The binder covered a patch of N-acetylneuraminate lyase, from the fish group Clupeocephala, made up of a loop and a neighbouring helical stretch. The loop offered prolines and backbone groups, while the helix presented a mix of hydrophobic, polar and charged side chains. The binder was a nanobody, a single antibody domain with three variable loops, CDR1 to CDR3. All structures and binding effects here are model predictions, and experiments might show otherwise.

Target sequence, possibly one domain of the enzyme: MCPESEMITGLIAATFTPLTPQGELNLAVIGQYVDYLLEKQRVRSVFVNGTTGEGCSLTLQERKQLAEEWCRQGKGKLDQVIIHVGCLSLQDSQELARHAASVGADAIAVISPSFFKPKNAEALQMF

Starting nanobody: EVQLVESGGGVVQPGGSLRLSCVASRISVDELIVAWYRQTPGNQRDWLATISFNGDTEYADSVKGRFTVSRDNAKNTVYLQMNSLRPEDTALYYCRDEFRGYWGQGTLVTVSS

Computed backbone of the complex, before any changes:
């Protein structure tokens, strides 16, 4: 039995949104961020565009760009990429949800810290 | 609570060299992506160079060939080696944690005859 599978399994990291000094998305570092989470924090699942990522301060387009990049960089590496799609506008939330599905998100979340379909109980400890 | 502190700034003649240090605390420097920036009064902070987790480096065209970024894990420090300095390199120099957006406080470099 491999003891490593019992250690940090099931934790979900609420991601920071990397920004340039000018306040624009720094998508170029997301791949390294995935590697950092896996190698140094031993976390295999991420929660994107939540309060830690300041999702409410991002435009709809910025949230889509982050979601797409996290899904692209996480493919084959992360267990789950969870995209927060909650907005004040129901129409915007539905658009973000459709986009998250189209880019391969493993789940969506509408209200932080509530996950719509969390896969394990430890996810709530991160929020 | 990553902390970055720059040092090594000073006055140097044109053509001279200077090495800046960015000492990290509360985190190992190999867990950071560190970039160097510089700023003149009234202007934005210009990106100069980045060193990634794996040690890969990238440079702005304006400094490529003259500046070298490196890392010493034992001293928890990132360096910027600046060679062939010119008066236009006079600026405040900052290091930045590219994940969290934390800045150091800056170190002044003056290139003057």
């Amino acid at each position: 039995m491999c003891p490593e599978s019992e250690m940090i399994t099931g934790l979900i990291a609420a991601t920071f949104t990397p920004l340039t000094p000018q306040g624009e998305l720094n998508l170029a570092v997301i791949g390294q961020y995935v590697d950092y989470l896996l190698e140094k924090q031993r976390v295999r699942s991420v929660f994107v565009n939540g309060t830690t990522g300041e999702g409410c301060s991002l435009t709809l387009q910025e949230r889509k760009q982050l979601a797409e990049e996290w899904c692209r960089q996480g493919k084959g590496k992360l267990d789950q990429v969870i995209i927060h799609v909650g907005c004040l506008s129901l129409q915007d939330s539905q658009e973000l949800a459709r986009h998250a599905a189209s880019v391969g998100a493993d789940a969506i979340a509408v209200i932080s810290p509530s996950f719509f379909k969390p896969k394990n109980a430890e996810a709530l400890q991160m929020f | 609570e990553v902390q970055l502190v720059e040092s090594g700034g000073g006055v140097v003649q044109p053509g001279g060299s200077l090495r800046l240090s960015c000492v990290a605390s509360r985190i190992s420097v190999d867990e950071l992506i560190v970039a160097w920036y510089r700023q003149t009064p009234g202007n934005q902070r210009d990106w100069l160079a980045t060193i990634s987790f794996n040690g890969d480096t990238e440079y702005a065209d304006s400094v490529k060939g003259r500046f070298t970024v490196s890392r010493d894990n034992a001293k928890n420090t990132v360096y910027l080696q600046m060679n062939s300095l010119r008066p236009e390199d006079t600026a405040l120099y900052y290091c930045r944690d590219e994940f969290r957006g934390y800045w150091g406080q800056g170190t002044l470099v003056t290139v003057s005859s």

Residues are numbered sequentially along each chain, without an antibody numbering scheme. Each candidate carried one substitution in the best design so far and was compared with that design.

## Candidate 1: position 31

The first candidate had glutamine in place of Glu31, a CDR1 residue that lay against the target's Tyr36. The substitution was predicted to be neutral and was not kept. Glutamine made the same contact, suggesting that glutamate's charge had contributed little.

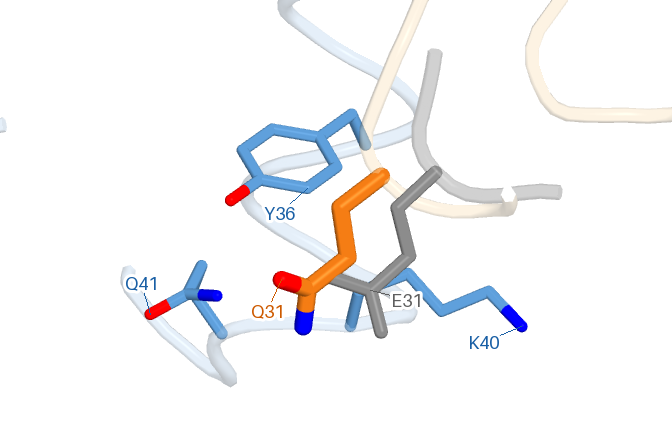
Glutamine in place of Glu31 near Tyr36, Lys40 and Gln41, with the old side chain in gray, the new one in orange and the target's residues in blue. Throughout, dashed lines are the polar contacts of just the one model drawn; only those that persist from model to model count as bonds in the text.

## Candidate 2: position 53

In CDR2, Phe53 rested on Gln32 and Tyr36 of the target helix. Tyrosine in its place was predicted to be neutral, so phenylalanine stayed. The new ring touched Gln32 and Asp35, apparently exchanging one helix contact for another of similar value.

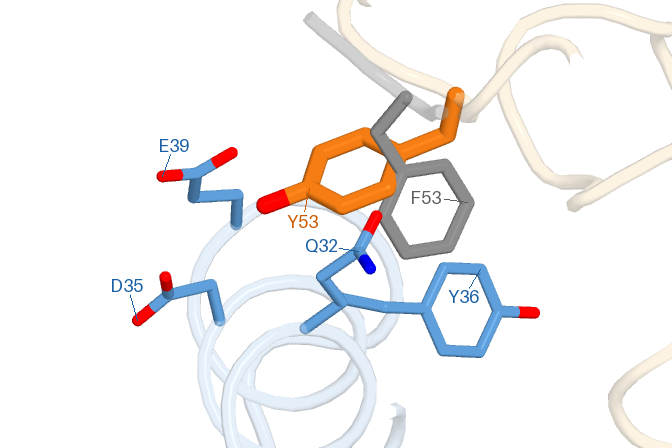
Tyrosine in place of Phe53, with the target's Gln32, Asp35, Tyr36 and Glu39.

## Candidate 3: position 31

Next came aspartate in place of Glu31, whose partner on the target was Tyr36. This was predicted to be beneficial, and the candidate became the best design so far. Asp31 kept the tyrosine contact and added a salt bridge to the target's Lys40. Being one methylene group shorter, it probably held its negative charge in a better position to meet the lysine.

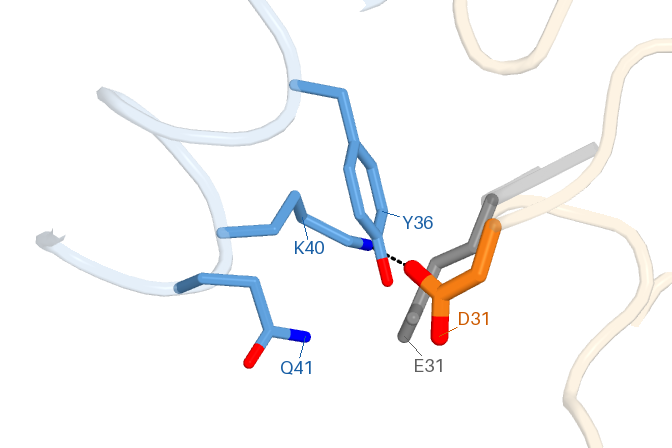
Aspartate in place of Glu31, beside the target's Tyr36, Lys40 and Gln41.

## Candidate 4: position 52

Ser52 of CDR2 only grazed the target's Gln32. With glutamate in its place, the predicted effect was deleterious, and serine was retained. Glu52 both pressed against Gln32 and hydrogen-bonded to it, so the contacts do not explain the result. One possibility is that these gains did not repay the cost of drawing a charged group out of water.

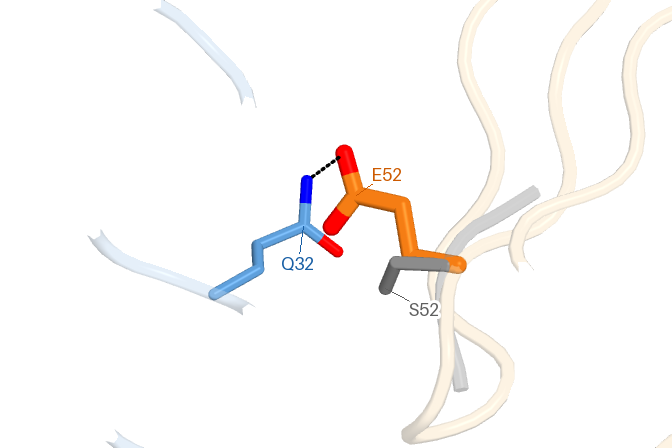
Glutamate in place of Ser52, next to the target's Gln32.

## Candidate 5: position 31

This candidate had threonine in place of Asp31, which touched the target's Tyr36 and paired with Lys40. The substitution was predicted to be deleterious and was dropped. Threonine still reached Tyr36 but, being uncharged, could not form the salt bridge. A short side chain alone was evidently not enough to reproduce aspartate's advantage.

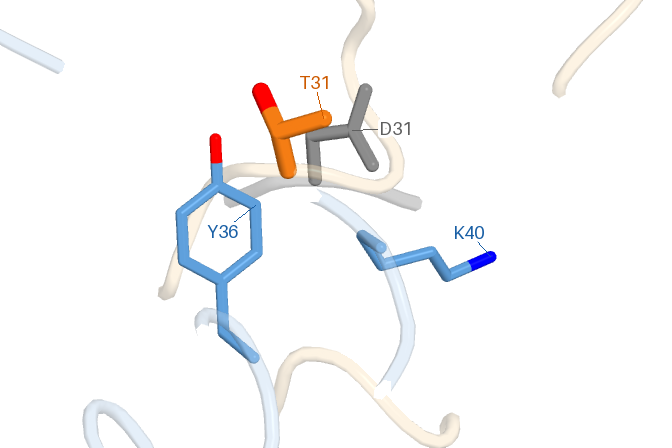
Threonine in place of Asp31, with the target's Tyr36 and Lys40.

## Candidate 6: position 101

Gly101 in CDR3 had no stable contact with the target. Asparagine in its place was predicted to be beneficial and was carried forward with Asp31.

Asn101 lay against Pro18 and Leu19 of the target loop and hydrogen-bonded to the backbone of Thr17 and Leu19. An amide can both donate and accept hydrogen bonds, which probably suited it to this exposed backbone. The rest of the interface shifted too. The binder's Ser52 gained a hydrogen bond to Gln32, and Phe53 left Gln32 while reaching Glu39 and Lys40. The binder's Ile33 lost touch with Val29, as did Arg96 with Pro21.

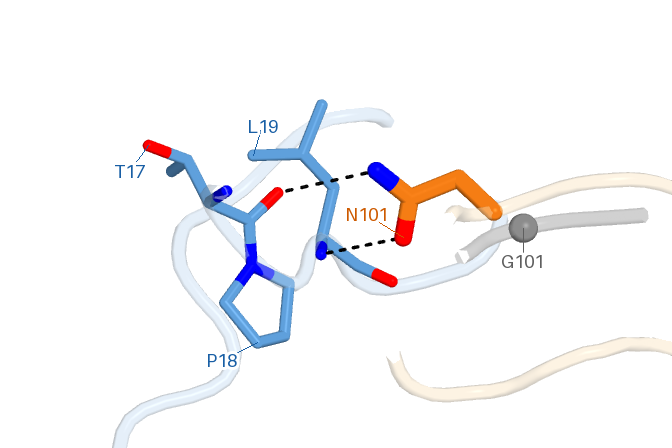
Asparagine in place of Gly101, beside the target's Thr17, Pro18 and Leu19.

## Candidate 7: position 30

Histidine was tried in place of Asp30, a second CDR1 residue that formed a salt bridge with the target's Lys40. The change was predicted to be deleterious, and aspartate remained. His30 made no lasting contact with the target, so the lost charge pair was the likely cause.

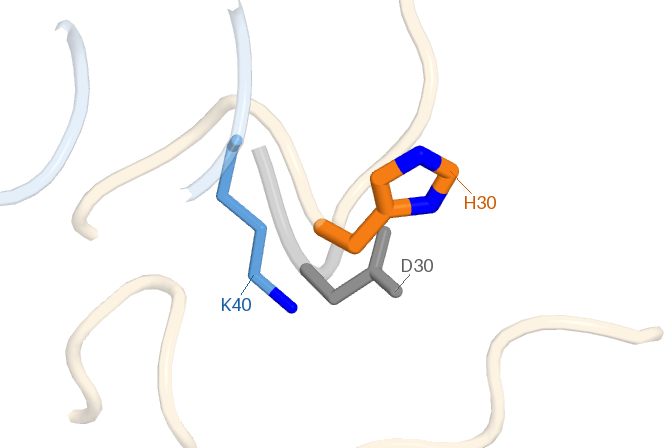
Histidine in place of Asp30, with the target's Lys40.

## Candidate 8: position 30

The same partner of Lys40 was changed again, with tryptophan in place of Asp30. This too was predicted to be deleterious and was set aside. Tryptophan leaned on the lysine, and the binder's Arg96 regained the target's Pro21, while Phe53 lost Glu39. Together with the histidine result, this suggested that an aromatic ring was a poor exchange for a negative charge here.

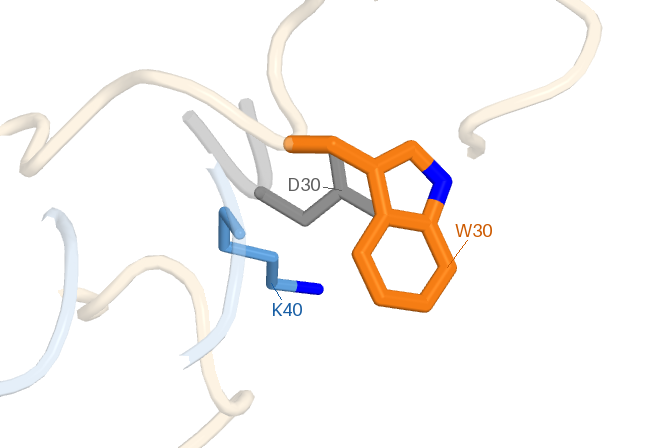
Tryptophan in place of Asp30, next to the target's Lys40.

## Candidate 9: position 53

By now the binder's Phe53 spanned Asp35, Tyr36, Glu39 and Lys40 on the target helix. Asparagine in its place was predicted to be strongly deleterious and was rejected. Asn53 merely brushed Tyr36, and the binder's Asp31 lost a hydrogen bond it had been making to that tyrosine. Although this face of the helix is rich in charges, it seemed to favor a broad ring that could cover the tyrosine and the carbon portions of neighbouring side chains.

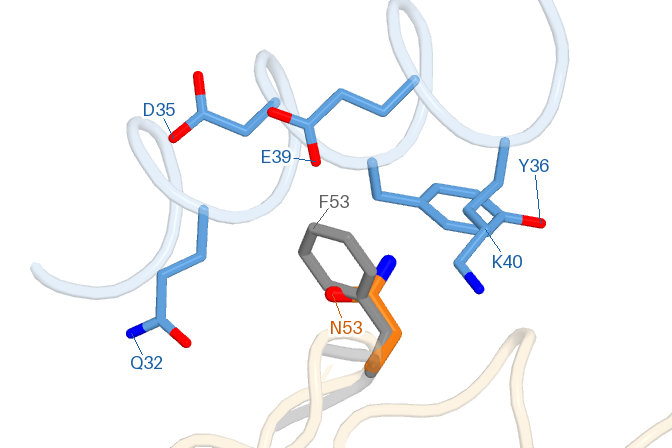
Asparagine in place of Phe53, with the target's Gln32, Asp35, Tyr36, Glu39 and Lys40.

## Candidate 10: position 33

Leucine went in place of Ile33, a CDR1 residue whose contact at this stage was the target's Gln32. The predicted effect was beneficial, and Leu33 joined Asp31 and Asn101 in the best design so far.

Leucine touched both Val29 and Gln32. The binder's Phe99 also gained contact with Gln32, while Ser52 lost its hydrogen bond to it. Leucine is the same size as isoleucine but branches one carbon farther from the backbone, which may have fitted its methyl groups better against the hydrophobic Val29.

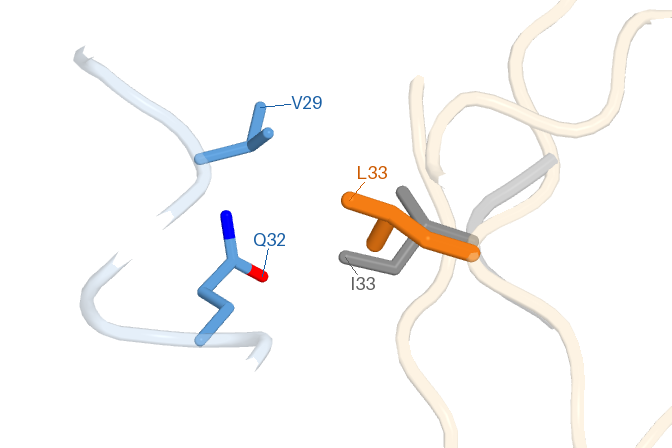
Leucine in place of Ile33, beside the target's Val29 and Gln32.

## Candidate 11: position 101

Asn101 hydrogen-bonded to the target backbone at Thr17 and Leu19 and lay against Pro18 and Leu19. Aspartate in its place was predicted to be strongly deleterious, so asparagine stayed. Only a faint contact with Leu19 survived. The two residues have nearly the same shape, but a charged carboxylate cannot donate hydrogen bonds and would be repelled by backbone carbonyl oxygens. The amide's donor group therefore appeared to be important.

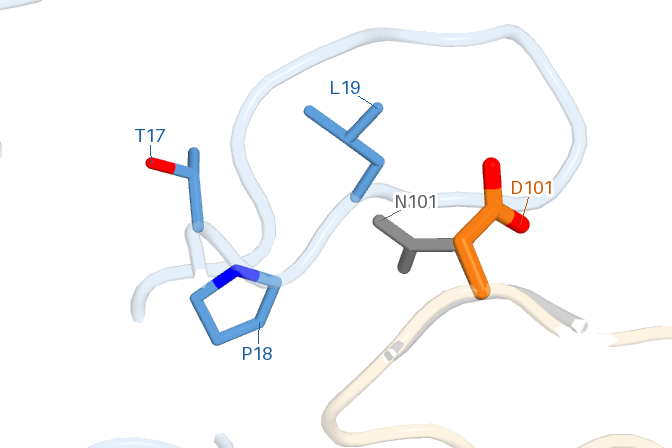
Aspartate in place of Asn101, with the target's Thr17, Pro18 and Leu19.

## Candidate 12: position 101

Another candidate had methionine in place of Asn101, the residue bonded to the backbone of the target loop. The prediction was again strongly deleterious, and the substitution was discarded. Methionine lay along Thr17, Pro18 and Leu19 but formed neither backbone hydrogen bond. Covering the loop apparently could not make up for leaving its polar groups without a partner.

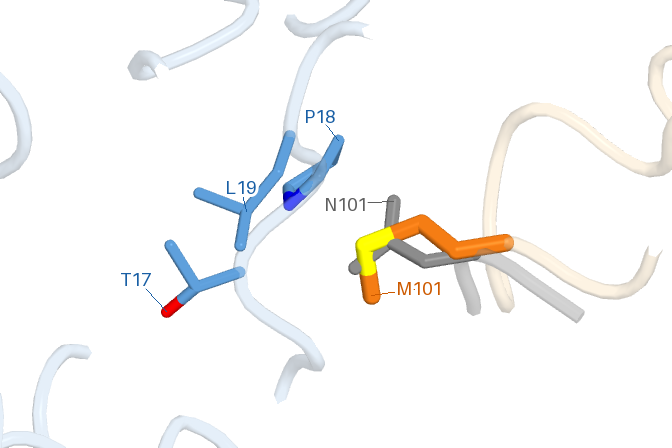
Methionine in place of Asn101, alongside the target's Thr17, Pro18 and Leu19.

## Candidate 13: position 31

In the best design so far, Asp31 touched the target's Tyr36, hydrogen-bonded to Tyr36 and Gln41, and paired with Lys40. Glutamate in place of Asp31 restored the starting residue. This was predicted to be neutral, and aspartate was kept.

Glu31 lost the salt bridge but preserved the other interactions, and the binder's Arg100 gained a hydrogen bond to Tyr36. These bonds may have offset the loss. Aspartate's earlier advantage over glutamate thus seemed to depend on the surrounding interface.

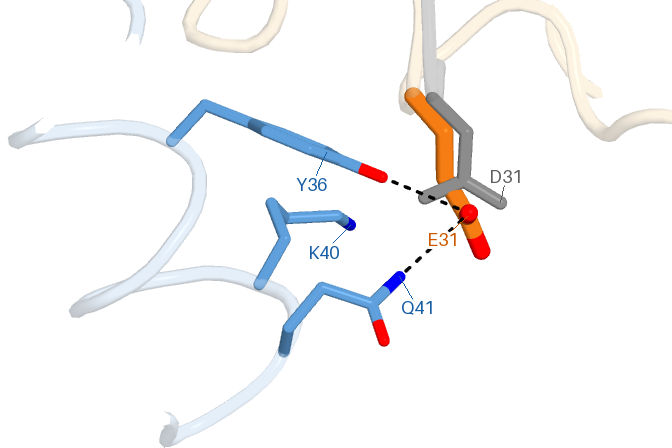
Glutamate in place of Asp31, near the target's Tyr36, Lys40 and Gln41.

## Candidate 14: position 99

Phe99 of CDR3 sat against Gln32, Tyr33 and Tyr36 of the target. Proline in its place was predicted to be strongly deleterious and was not adopted. The complex could no longer be modelled reliably, so no new contacts could be assigned. Proline both removes the aromatic ring and restricts the backbone, and either effect could have been responsible.

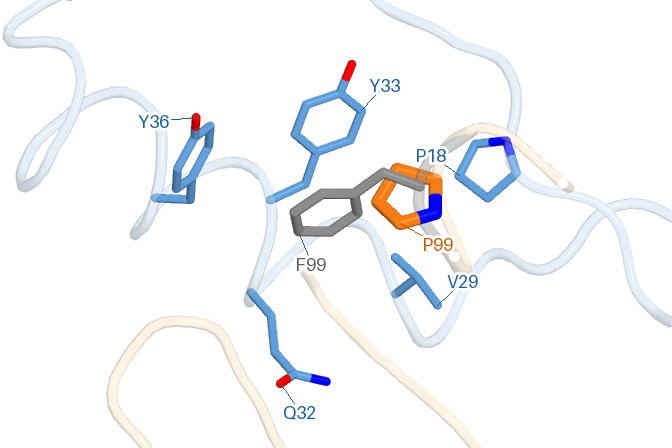
Proline in place of Phe99, with the target's Pro18, Val29, Gln32, Tyr33 and Tyr36.

## Candidate 15: position 53

Methionine was put in place of Phe53, which now covered the target's Asp35, Tyr36 and Glu39. The substitution was predicted to be deleterious, and phenylalanine remained. Met53 touched only Tyr36. The binder's Asp31 also lost its salt bridge to Lys40, although Phe99 gained contact with Val29. Since tyrosine had been tolerated here and asparagine had not, a broad, flat ring probably mattered more than hydrophobicity alone.

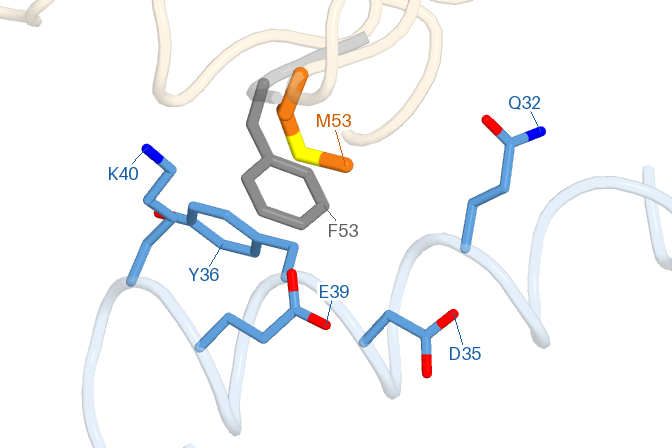
Methionine in place of Phe53, with the target's Gln32, Asp35, Tyr36, Glu39 and Lys40.

## Candidate 16: position 101

Glycine in place of Asn101 brought back the starting residue where asparagine had engaged the target's Thr17, Pro18 and Leu19. The reversal was predicted to be strongly deleterious, and Asn101 was retained. Glycine made no stable contact, and the binder's Arg96 returned to Pro21 without making up the difference. Unlike the reversal at position 31, this one suggested that the earlier substitution still mattered greatly.

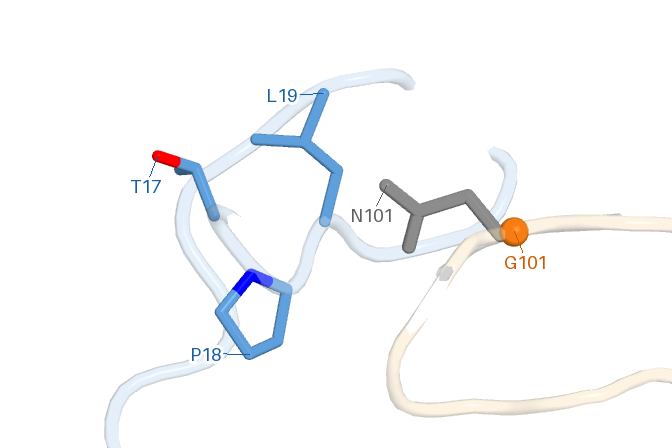
Glycine in place of Asn101, near the target's Thr17, Pro18 and Leu19.

## Candidate 17: position 98

Glu98 in CDR3 made only glancing contact with the target's Pro18, Asn26 and Val29. With leucine in its place, the predicted effect was neutral, and glutamate stayed. Leu98 just skimmed Pro18 and Val29, while the binder's framework residue Gln44 gained a hydrogen bond to the target's Gln22. Neither side chain at position 98 engaged the target closely, which may explain why its chemistry made little difference.

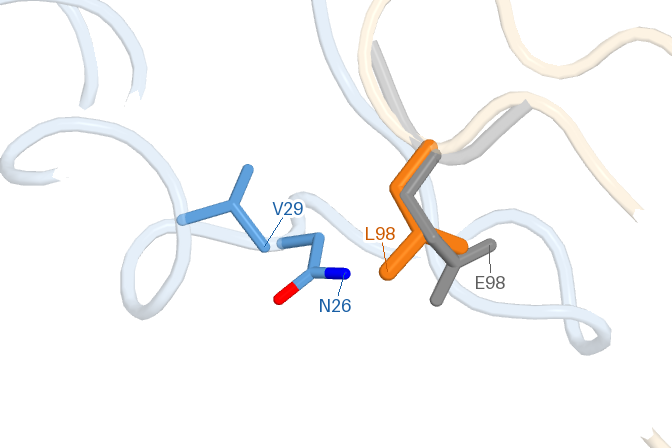
Leucine in place of Glu98, with the target's Asn26 and Val29.

## The resulting design

The best design overall was candidate 10, with aspartate in place of Glu31, leucine in place of Ile33 and asparagine in place of Gly101. Together these substitutions were predicted to be strongly beneficial relative to the starting nanobody, and the interface was modelled with confidence.

Final nanobody: EVQLVESGGGVVQPGGSLRLSCVASRISVDDLLVAWYRQTPGNQRDWLATISFNGDTEYADSVKGRFTVSRDNAKNTVYLQMNSLRPEDTALYYCRDEFRNYWGQGTLVTVSS

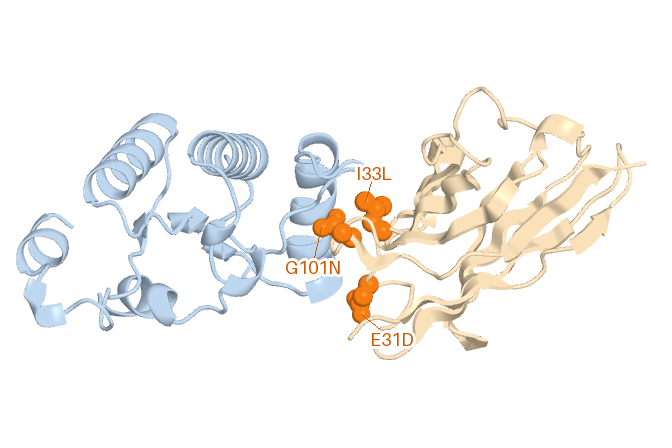
The whole final complex, with the target in pale blue, the binder in pale orange and the side chains that differ from the start as orange spheres.

## What the target favored

Along the target loop, the predictions favored asparagine at binder position 101, hydrogen-bonded to the backbone of Thr17 and Leu19. Aspartate, methionine and glycine were all much poorer there. The binder's Arg96 also bonded to the Leu19 backbone, Arg100 touched Phe16, and the framework residues Tyr37 and Trp103 rested on Pro21, though none of these was varied.

On the helix, the predictions favored an aromatic ring at binder position 53 and leucine at 33, against the target's Val29 and Gln32. They also favored keeping the binder's Phe99 against Gln32, Tyr33 and Tyr36, although proline was the only alternative tried. Around the target's Lys40 they favored acidic residues, with aspartate at binder position 30 and aspartate or, in the final setting, glutamate at 31.

The other substitutions that the predictions argued against were histidine or tryptophan at 30, threonine at 31, glutamate at 52, and asparagine or methionine at 53. Touching the target was not sufficient in these models, which tended to favor a negative charge beside its lysine, a ring against its tyrosines and an amide along its exposed backbone.